Biochemist: Which surface of this YlxR family protein from Eubacteriales does the antibody Fv cover?

The target: MTLRQVPQRTCVGCRGTFPQKQLLRIAAKGPGGVSLDLTQKMPGRGAYLCYSEECLEKAKKRQSLQRALRCPLPEIIWIEIDQAVKSAHKREE

The starting design: VH: EVQLVESGGGLVQPGGSLRLSCAASGFTLDDGFIHWVRQAPGKGLEWVASILTYRDFSYYADSVKGRFTISADTSKNTAYLQMNSLRAEDTAVYYCARYVFLGSPSGGYGLDYWGQGTLVTVSS VL: DIQMTQSPSSLSASVGDRVTITCRASQSVSNYLAWYQQKPGKAPKLLIYSASTLQSGVPSRFSGSRSGTDFTLTISSLQPEDFATYYCQQYAYIPLTFGQGTKVEIK

Predicted complex (target, then binder):
């Protein structure tokens, strides 16, 4: 029996490993090209975060997203990440 | 259809107060920002204040901090701008506009929908 | 605060002309830049977001591009309905800031 490989990624907050599609992807497409990637398909360097307020706070405190993406993150990206985490919890409830 | 309608503008003396309303329809206010942007006669666009309705956090331009308060009532799907201690330089058409985040199912980026504007005139 | 320097302040052009408007941010705003069109007595209308993405319903003669902190709005063939004032706006940081506007007038 051949098991299908599922892409795995590490959350920059909790350092846990999960299927890529379970994580929020932030993509950096060269200098100054940072955005949220809800499609999981945008080109460029990716960083991954659980849809979890705890993981978001850990990533902020440790500057984990900036290090993984190798660029500074604009303020709007942090606000968008927070909204994405909150919206996922609201839908799950 | 998405629509924003401002109201509450008018003529007021310096030092007076007005409360502007921004009534939203065709979407709910829980998906990002409502912004207030003003335009003095013959001048460009100036951001005034924003509210992130989901979290009830507010942001203000330095020129209005301490005098203006932005708020929202999600049960009425309406945002408000309370303007106190008005000055002549506050004379403008006031627009409300929406910004919906990438993470929202409703989509949209930039300020995709604007109201028609409401005129505030501060004059003796 | 991020200053958005827009040029020119005005221009005159004929129907069919290619029009280019530029906007420079005082620091990086990523791709978080929008272009608006405003006609007299009307609210601004979103044309371009994310520096180069065309808003739904906007004609394909409009395009946006970015080079570092320099942004360009291009109208490939000016139409009578395109005579208006155009604004760039960054939304990467609060406070949100607009360019001063470019009035496009008929020659």
């Amino acid at each position: 029996m051949t098991l299908r490989q599922v892409p795995q990624r590490t959350c920059v907050g909790c350092r846990g490993t999960f299927p890529q599609k379970q994580l929020l992807r932030i993509a950096a497409k060269g200098p100054g090209g940072v955005s949220l990637d809800l499609t999981q398909k945008m080109p460029g360097r990716g960083a991954y975060l659980c849809y979890s307020e705890e993981c978001l706070e850990k990533a902020k405190k440790r500057q984990s997203l900036q290090r993984a993406l190798r660029c500074p993150l604009p303020e709007i990206i942090w606000i968008e990440i927070d909204q994405a985490v909150k919206s996922a919890h609201k839908r799950e409830e | 259809e998405v629509q924003l309608v401002e109201s509450g503008g008018g003529l007021v003396q310096p030092g007076g107060s007005l409360r502007l309303s921004c009534a939203a329809s065709g979407f709910t206010l829980d998906d990002g920002f409502i912004h207030w942007v003003r335009q003095a006669p013959g001048k460009g666009l100036e951001w005034v204040a924003s509210i992130l309705t989901y979290r009830d956090f507010s942001y203000y331009a330095d020129s209005v901090k301490g005098r203006f308060t932005i708020s929202a009532d999600t049960s009425k799907n309406t945002a408000y701008l309370q303007m106190n201690s008005l000055r002549a330089e506050d004379t403008a058409v006031y627009y409300c506009a929406r910004y919906v985040f990438l993470g929202s199912p409703s989509g949209g980026y930039g300020l995709d929908y604007w109201g028609q504007g409401t005129l505030v005139t501060v004059s003796s | 605060d991020i200053q958005m320097t827009q040029s020119p302040s005005s221009l005159s052009a004929s129907v069919g002309d290619r029009v280019t408007i530029t906007c420079r941010a005082s620091q990086s705003v990523s791709n978080y830049l929008a272009w608006y069109q405003q006609k007299p007595g009307k609210a601004p209308k979103l044309l371009i977001y994310s520096a180069s993405t065309l808003q739904s319903g906007v004609p394909s003669r409009f395009s946006g591009s970015r080079s570092g902190t320099d942004f360009t709005l291009t109208i490939s063939s000016l139409q009578p309905e395109d005579f208006a004032t155009y604004y760039c706006q960054q939304y990467a940081y609060i406070p949100l800031t607009f360019g001063q506007g470019t009035k496009v007038e008929i020659k």

Structural biologist: Mainly a helical stretch from E75 to K90, plus P74 and the loop and strand around G32 and V34. Every structure and outcome here is computed, and none is measured. Numbering is sequential along each chain. Binder residues carry VH or VL, and unlabelled residues are the target's.

Biochemist: In the first trial, what is the expected effect of VL S to D at position 30?

Structural biologist: It is expected to enhance binding, and becomes the running best. The serine hydrogen-bonds to the backbone of G32 and V34. The aspartate bonds to that of G33 and V34 and also rests against G32 and P74, which probably gives a snugger fit.

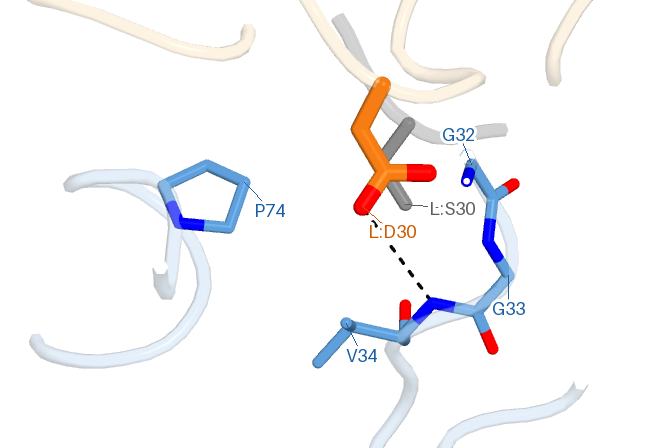
VL S to D at position 30 beside G32, G33, V34 and P74, with the old side chain gray, the new one orange and target residues blue. In every panel, a dashed line is a polar contact in that particular model; the text follows the consensus of the predictions, so the two can differ.

Biochemist: Is VH L to F at position 52 good or bad news?

Structural biologist: Bad news: predicted binding suffers greatly. This CDR-H2 leucine only grazes I79, and phenylalanine yields no reliable pose, so contacts cannot tell us why.

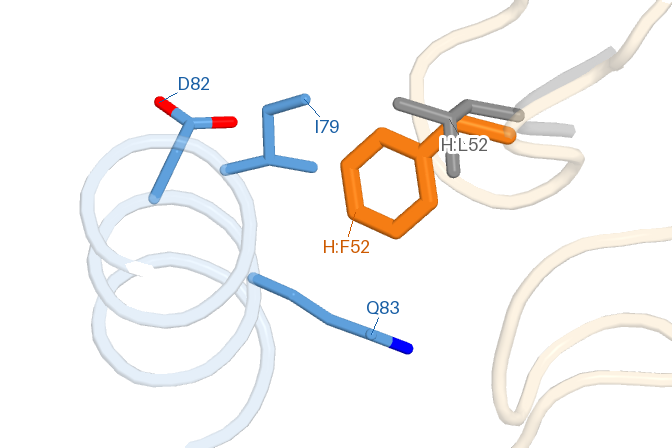
VH L to F at position 52, with I79, D82 and Q83.

Biochemist: What affinity change is expected for VL Y to D at position 93?

Structural biologist: A large predicted decrease, with no trustworthy pose. The CDR-L3 tyrosine lies against P74 and E75. Aspartate plausibly gives up that packing while bringing negative charge near E75.

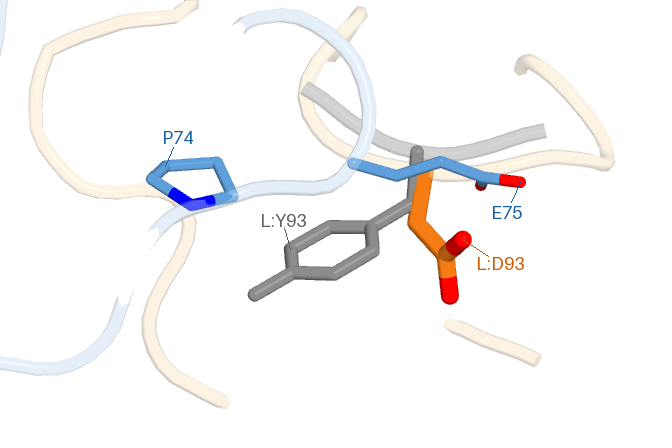
VL Y to D at position 93, laid onto the earlier pose, with P74 and E75.

Biochemist: Should VH F to L at position 101, VH L to W at position 102 and VL Y to W at position 93 together bind better or worse?

Structural biologist: Far worse than the running best, by prediction. VH F101 covers I79, E80 and Q83, whereas leucine keeps only E80. VH W102 reaches L36 and L38 but loses the backbone hydrogen bond to E80, and VL W93 merely brushes E75. The pose shifts, and no single substitution can be blamed.

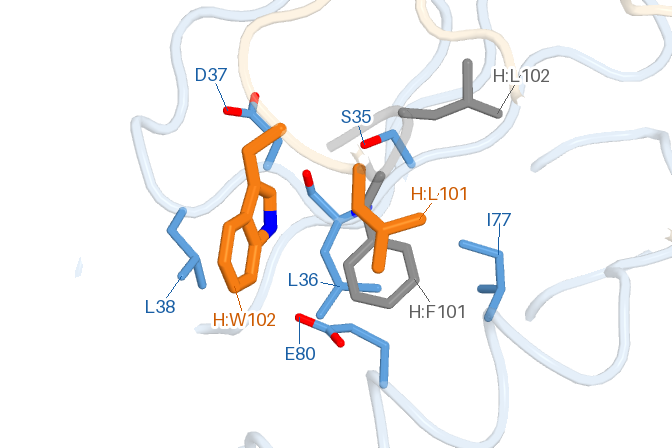
VH L to W at position 102 and F to L at position 101, with the old binder laid onto the new pose, near L36, L38 and E80.

Biochemist: Explain what VH L to Y at position 52 with VH Y to R at position 109 does.

Structural biologist: The pair enhances predicted binding and is carried forward. VH Y52 packs against I79 and D82 and hydrogen-bonds to D82 and Q83, while VH D31 gains a salt bridge to K86. Given the phenylalanine result, the hydroxyl may be what suits this partly polar spot. Neither residue at VH 109 makes steady target contact, though its contribution is not isolated.

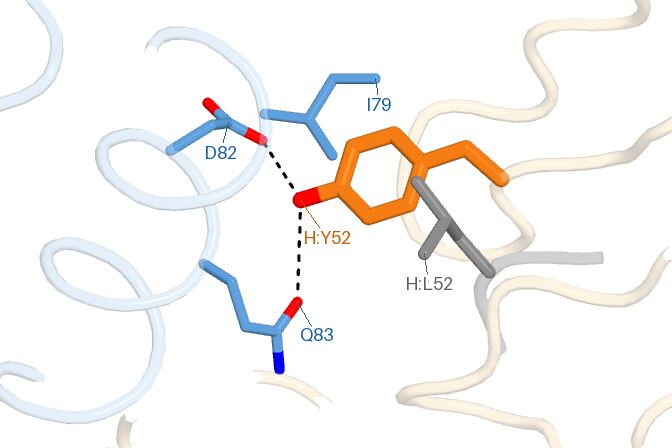
VH L to Y at position 52, with I79, D82 and Q83.

Biochemist: Would a variant with VL N to D at position 31, A to Y at position 92 and Y to F at position 93 be preferred over the running best?

Structural biologist: Yes, it is predicted to bind better, and all three are kept. VL A92 makes backbone hydrogen bonds with E75 and I76. Tyrosine instead bonds to the V34 backbone and packs against V34, P74 and I77, a hydrophobic patch suited to a ring. VL F93 keeps P74 but leaves E75, which VH Y59 picks up. VL 31 loses its faint touch on G32. The credit belongs to the set.

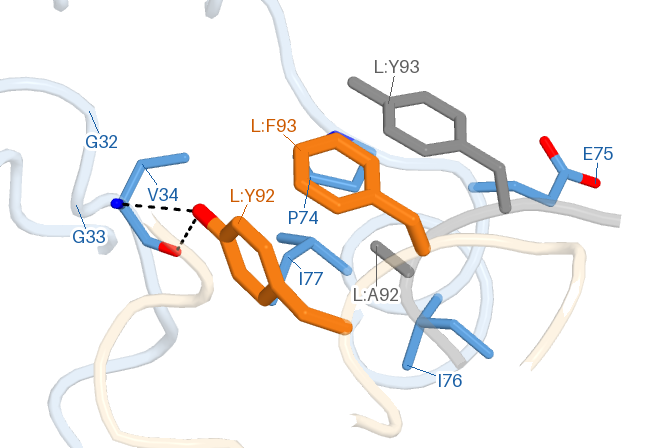
VL A to Y at position 92 and Y to F at position 93, near V34, P74, E75 and I77.

Biochemist: What should we expect from VL Y to K at position 32?

Structural biologist: Essentially no effect on predicted binding, so the tyrosine stays. Its CDR-L1 ring packs on I76 and I77. Lysine moves to S35, and VL D31 gains a salt bridge with K29, which may offset the lost packing.

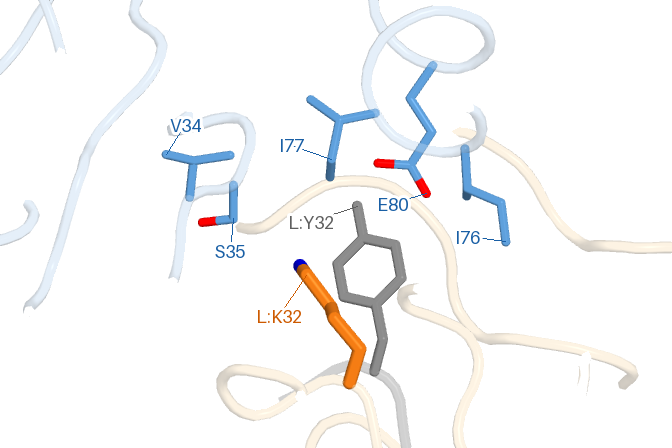
VL Y to K at position 32, with S35, I76 and I77.

Biochemist: Is VH F to H at position 101 good or bad news?

Structural biologist: Bad news: modelled binding falls. Histidine keeps I79, E80 and Q83 and even adds a hydrogen bond to E80, so the local contacts don't explain it. Burying a more polar ring may cost more than that bond returns.

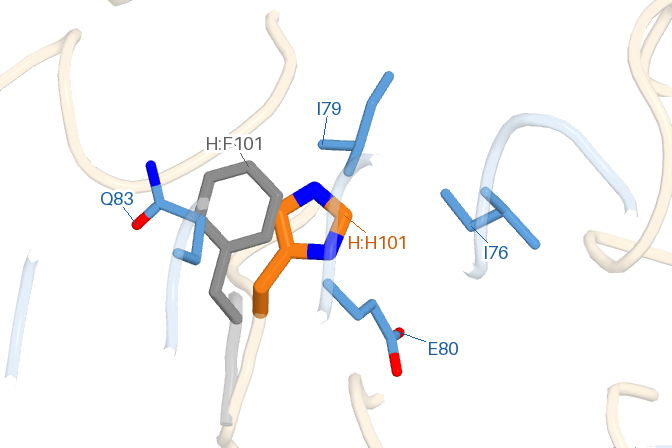
VH F to H at position 101, with I79, E80 and Q83.

Biochemist: How does affinity change with VH Y to H at position 52, VH G to R at position 108 and VL S to L at position 28?

Structural biologist: A large decrease is predicted, and no dependable pose emerges. All three original residues make hydrogen bonds: VH Y52 to D82 and Q83, VH G108 through its backbone to E80, and VL S28 to the G32 backbone. Disturbing any of them could be responsible.

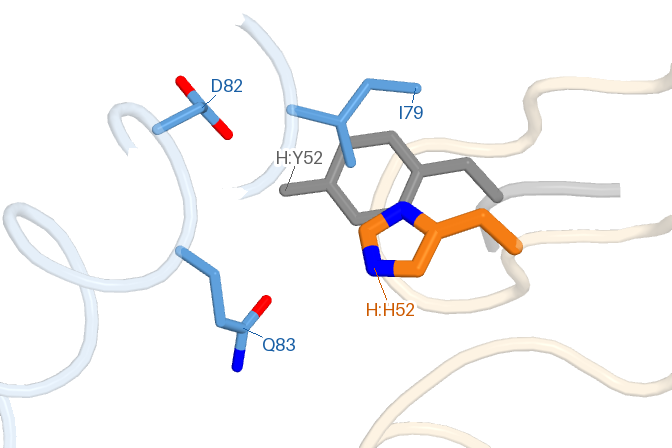
VH Y to H at position 52, with I79, D82 and Q83.

Biochemist: Should VH V to I at position 100, VH G to R at position 107 and VL Y to T at position 92 bind better or worse?

Structural biologist: Much worse than the running best, in the prediction. VL T92 keeps P74 but loses V34 and I77, presumably for lack of reach. VH 100 loses a marginal contact with E80, and VH 107 trades its light touch on L36 and E80 for one on M42. Their effects cannot be separated.

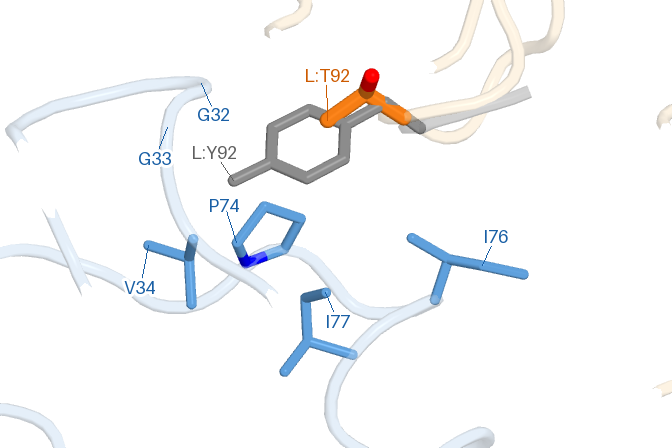
VL Y to T at position 92, with V34, P74 and I77.

Biochemist: Explain what VH F to L at position 33 with VL Y to A at position 92 does.

Structural biologist: It severely impairs predicted binding. VH F33 spans I76 and I79, while leucine reaches only I79. VL A92 gives up V34 and I77 and just skims P74, E75 and I76. Both remove aromatic packing, so either or both may matter.

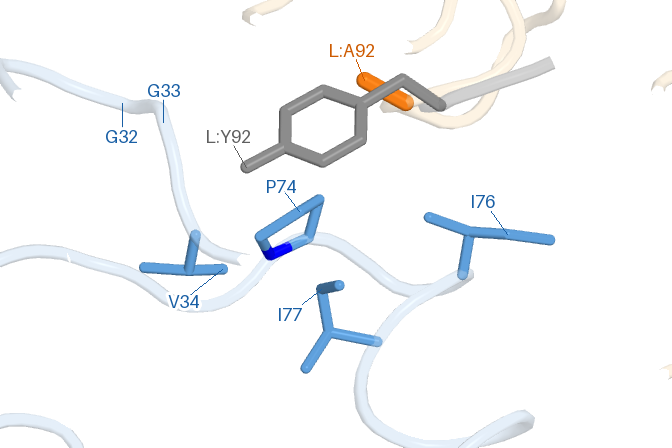
VL Y to A at position 92, with V34, P74, I76 and I77.

Biochemist: Would VL Y to E at position 32 with VL L to F at position 96 be preferred?

Structural biologist: No, the running best is predicted to bind far better, and the variant has no convincing pose. Glutamate replaces the ring on I76 and I77 and might be repelled by E80. Phenylalanine might crowd I76, which the leucine only grazes.

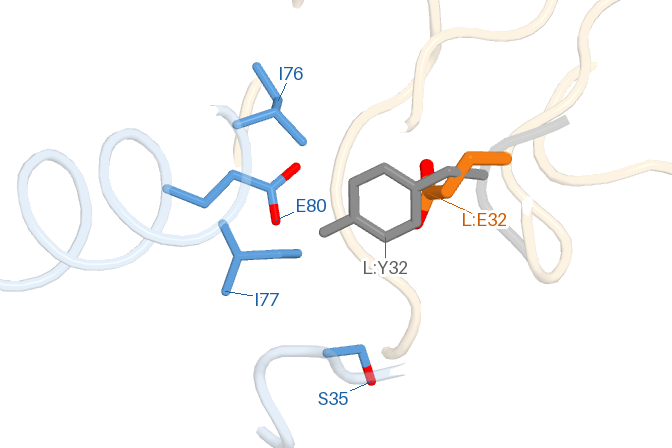
VL Y to E at position 32, with I76, I77 and E80.

Biochemist: What is the expected effect of VH G to V at position 107?

Structural biologist: It is expected to diminish binding sharply. The glycine hardly meets L36 and E80, and valine only brushes E80. Yet VH L102 loses its backbone bond to E80 and its packing on Q83, suggesting that CDR-H3 needs glycine's small size or flexibility here.

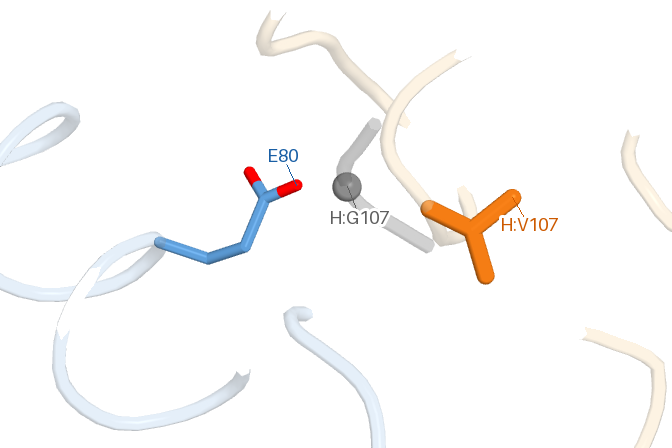
VH G to V at position 107, with E80.

Biochemist: Is VL L to A at position 96 good or bad news?

Structural biologist: Neutral news for predicted binding, and the leucine stays. Alanine loses only a faint contact with I76. VL I94 also leaves I76, but VH Y99 takes it up, perhaps compensating.

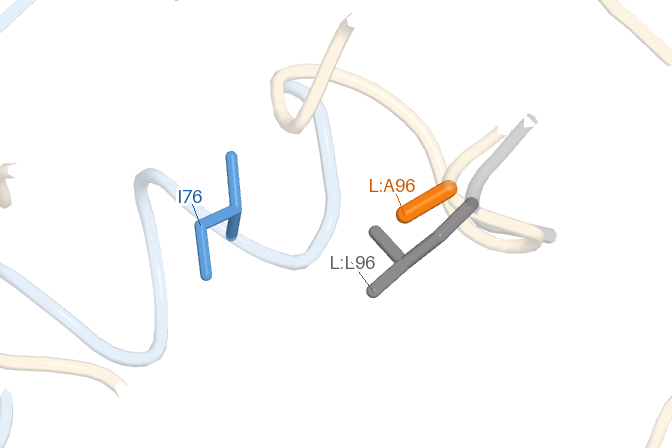
VL L to A at position 96, with I76.

Biochemist: What affinity change is expected for VL Y to L at position 32?

Structural biologist: A large predicted decrease. Leucine loses I76 and I77 and finds no steady contact. Since lysine is tolerated, the position apparently needs enough reach to engage the target, and hydrophobicity alone is insufficient.

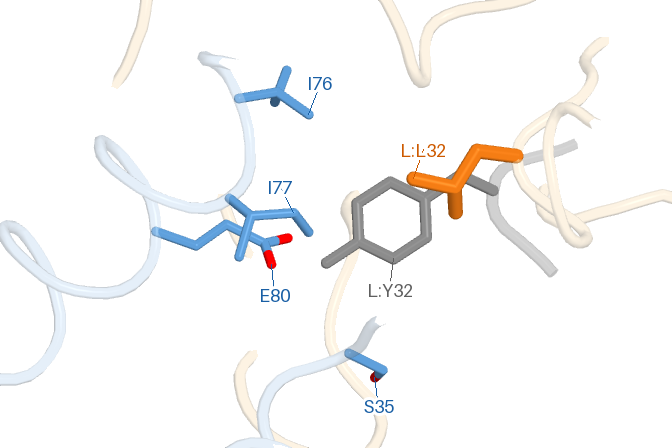
VL Y to L at position 32, with S35, I76 and I77.

Biochemist: Should VL F to Y at position 93 bind better or worse?

Structural biologist: About the same, by prediction, so phenylalanine stays. Both rings pack on P74, and the hydroxyl seems to matter little. The earlier three-part VL gain therefore probably comes from position 92 or 31.

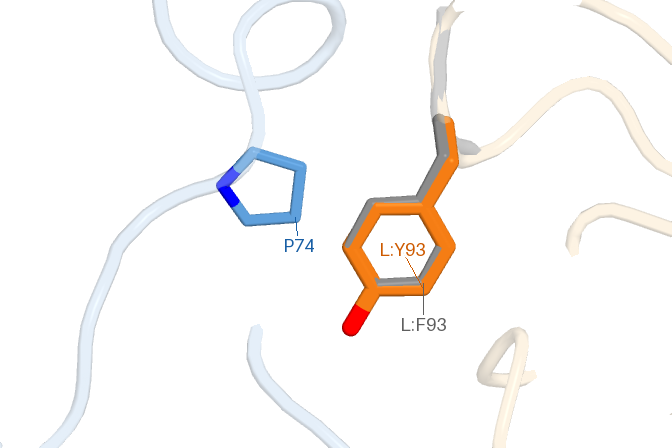
VL F to Y at position 93, with P74.

Biochemist: Which design is best overall?

Structural biologist: The one from the sixth trial, predicted to bind far better than the start, with a confidently modelled interface. It carries VH Y52 and R109, and VL D30, D31, Y92 and F93.

Its sequence: VH: EVQLVESGGGLVQPGGSLRLSCAASGFTLDDGFIHWVRQAPGKGLEWVASIYTYRDFSYYADSVKGRFTISADTSKNTAYLQMNSLRAEDTAVYYCARYVFLGSPSGGRGLDYWGQGTLVTVSS VL: DIQMTQSPSSLSASVGDRVTITCRASQSVDDYLAWYQQKPGKAPKLLIYSASTLQSGVPSRFSGSRSGTDFTLTISSLQPEDFATYYCQQYYFIPLTFGQGTKVEIK

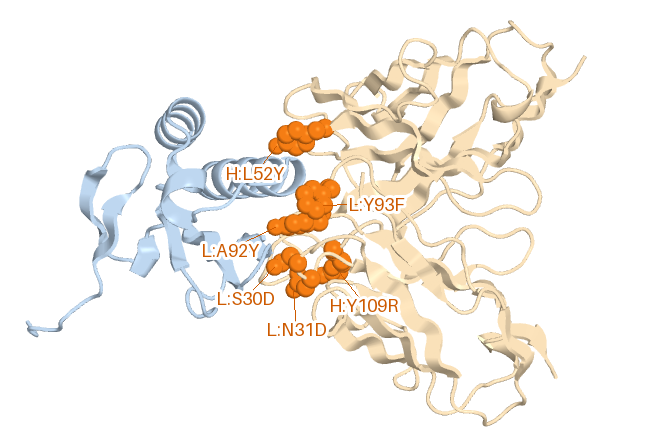
The final complex, with the target pale blue, the binder pale orange and side chains that differ from the start as orange spheres.

Biochemist: So what does this target want from a binder?

Structural biologist: The predictions favor aromatic rings over its hydrophobic residues: VH F33 and F101 around I79, VL Y32 on I76 and I77, and phenylalanine or tyrosine at VL 93 on P74. Tyrosines at VH 52 and VL 92 combine packing with hydrogen bonds, though both arrive with other substitutions. Complementary charges line the edges, with VH D31 meeting K86 and K90, VH R55 meeting E53 and D82, and VL D30 meeting K29. CDR-H3 holds L36, L38 and E80 through its backbone, and glycine is favored at VH 107.

They disfavor phenylalanine at VH 52, histidine at VH 101, valine at VH 107, aspartate at VL 93 and leucine at VL 32, as well as the combinations that shrink VL Y92.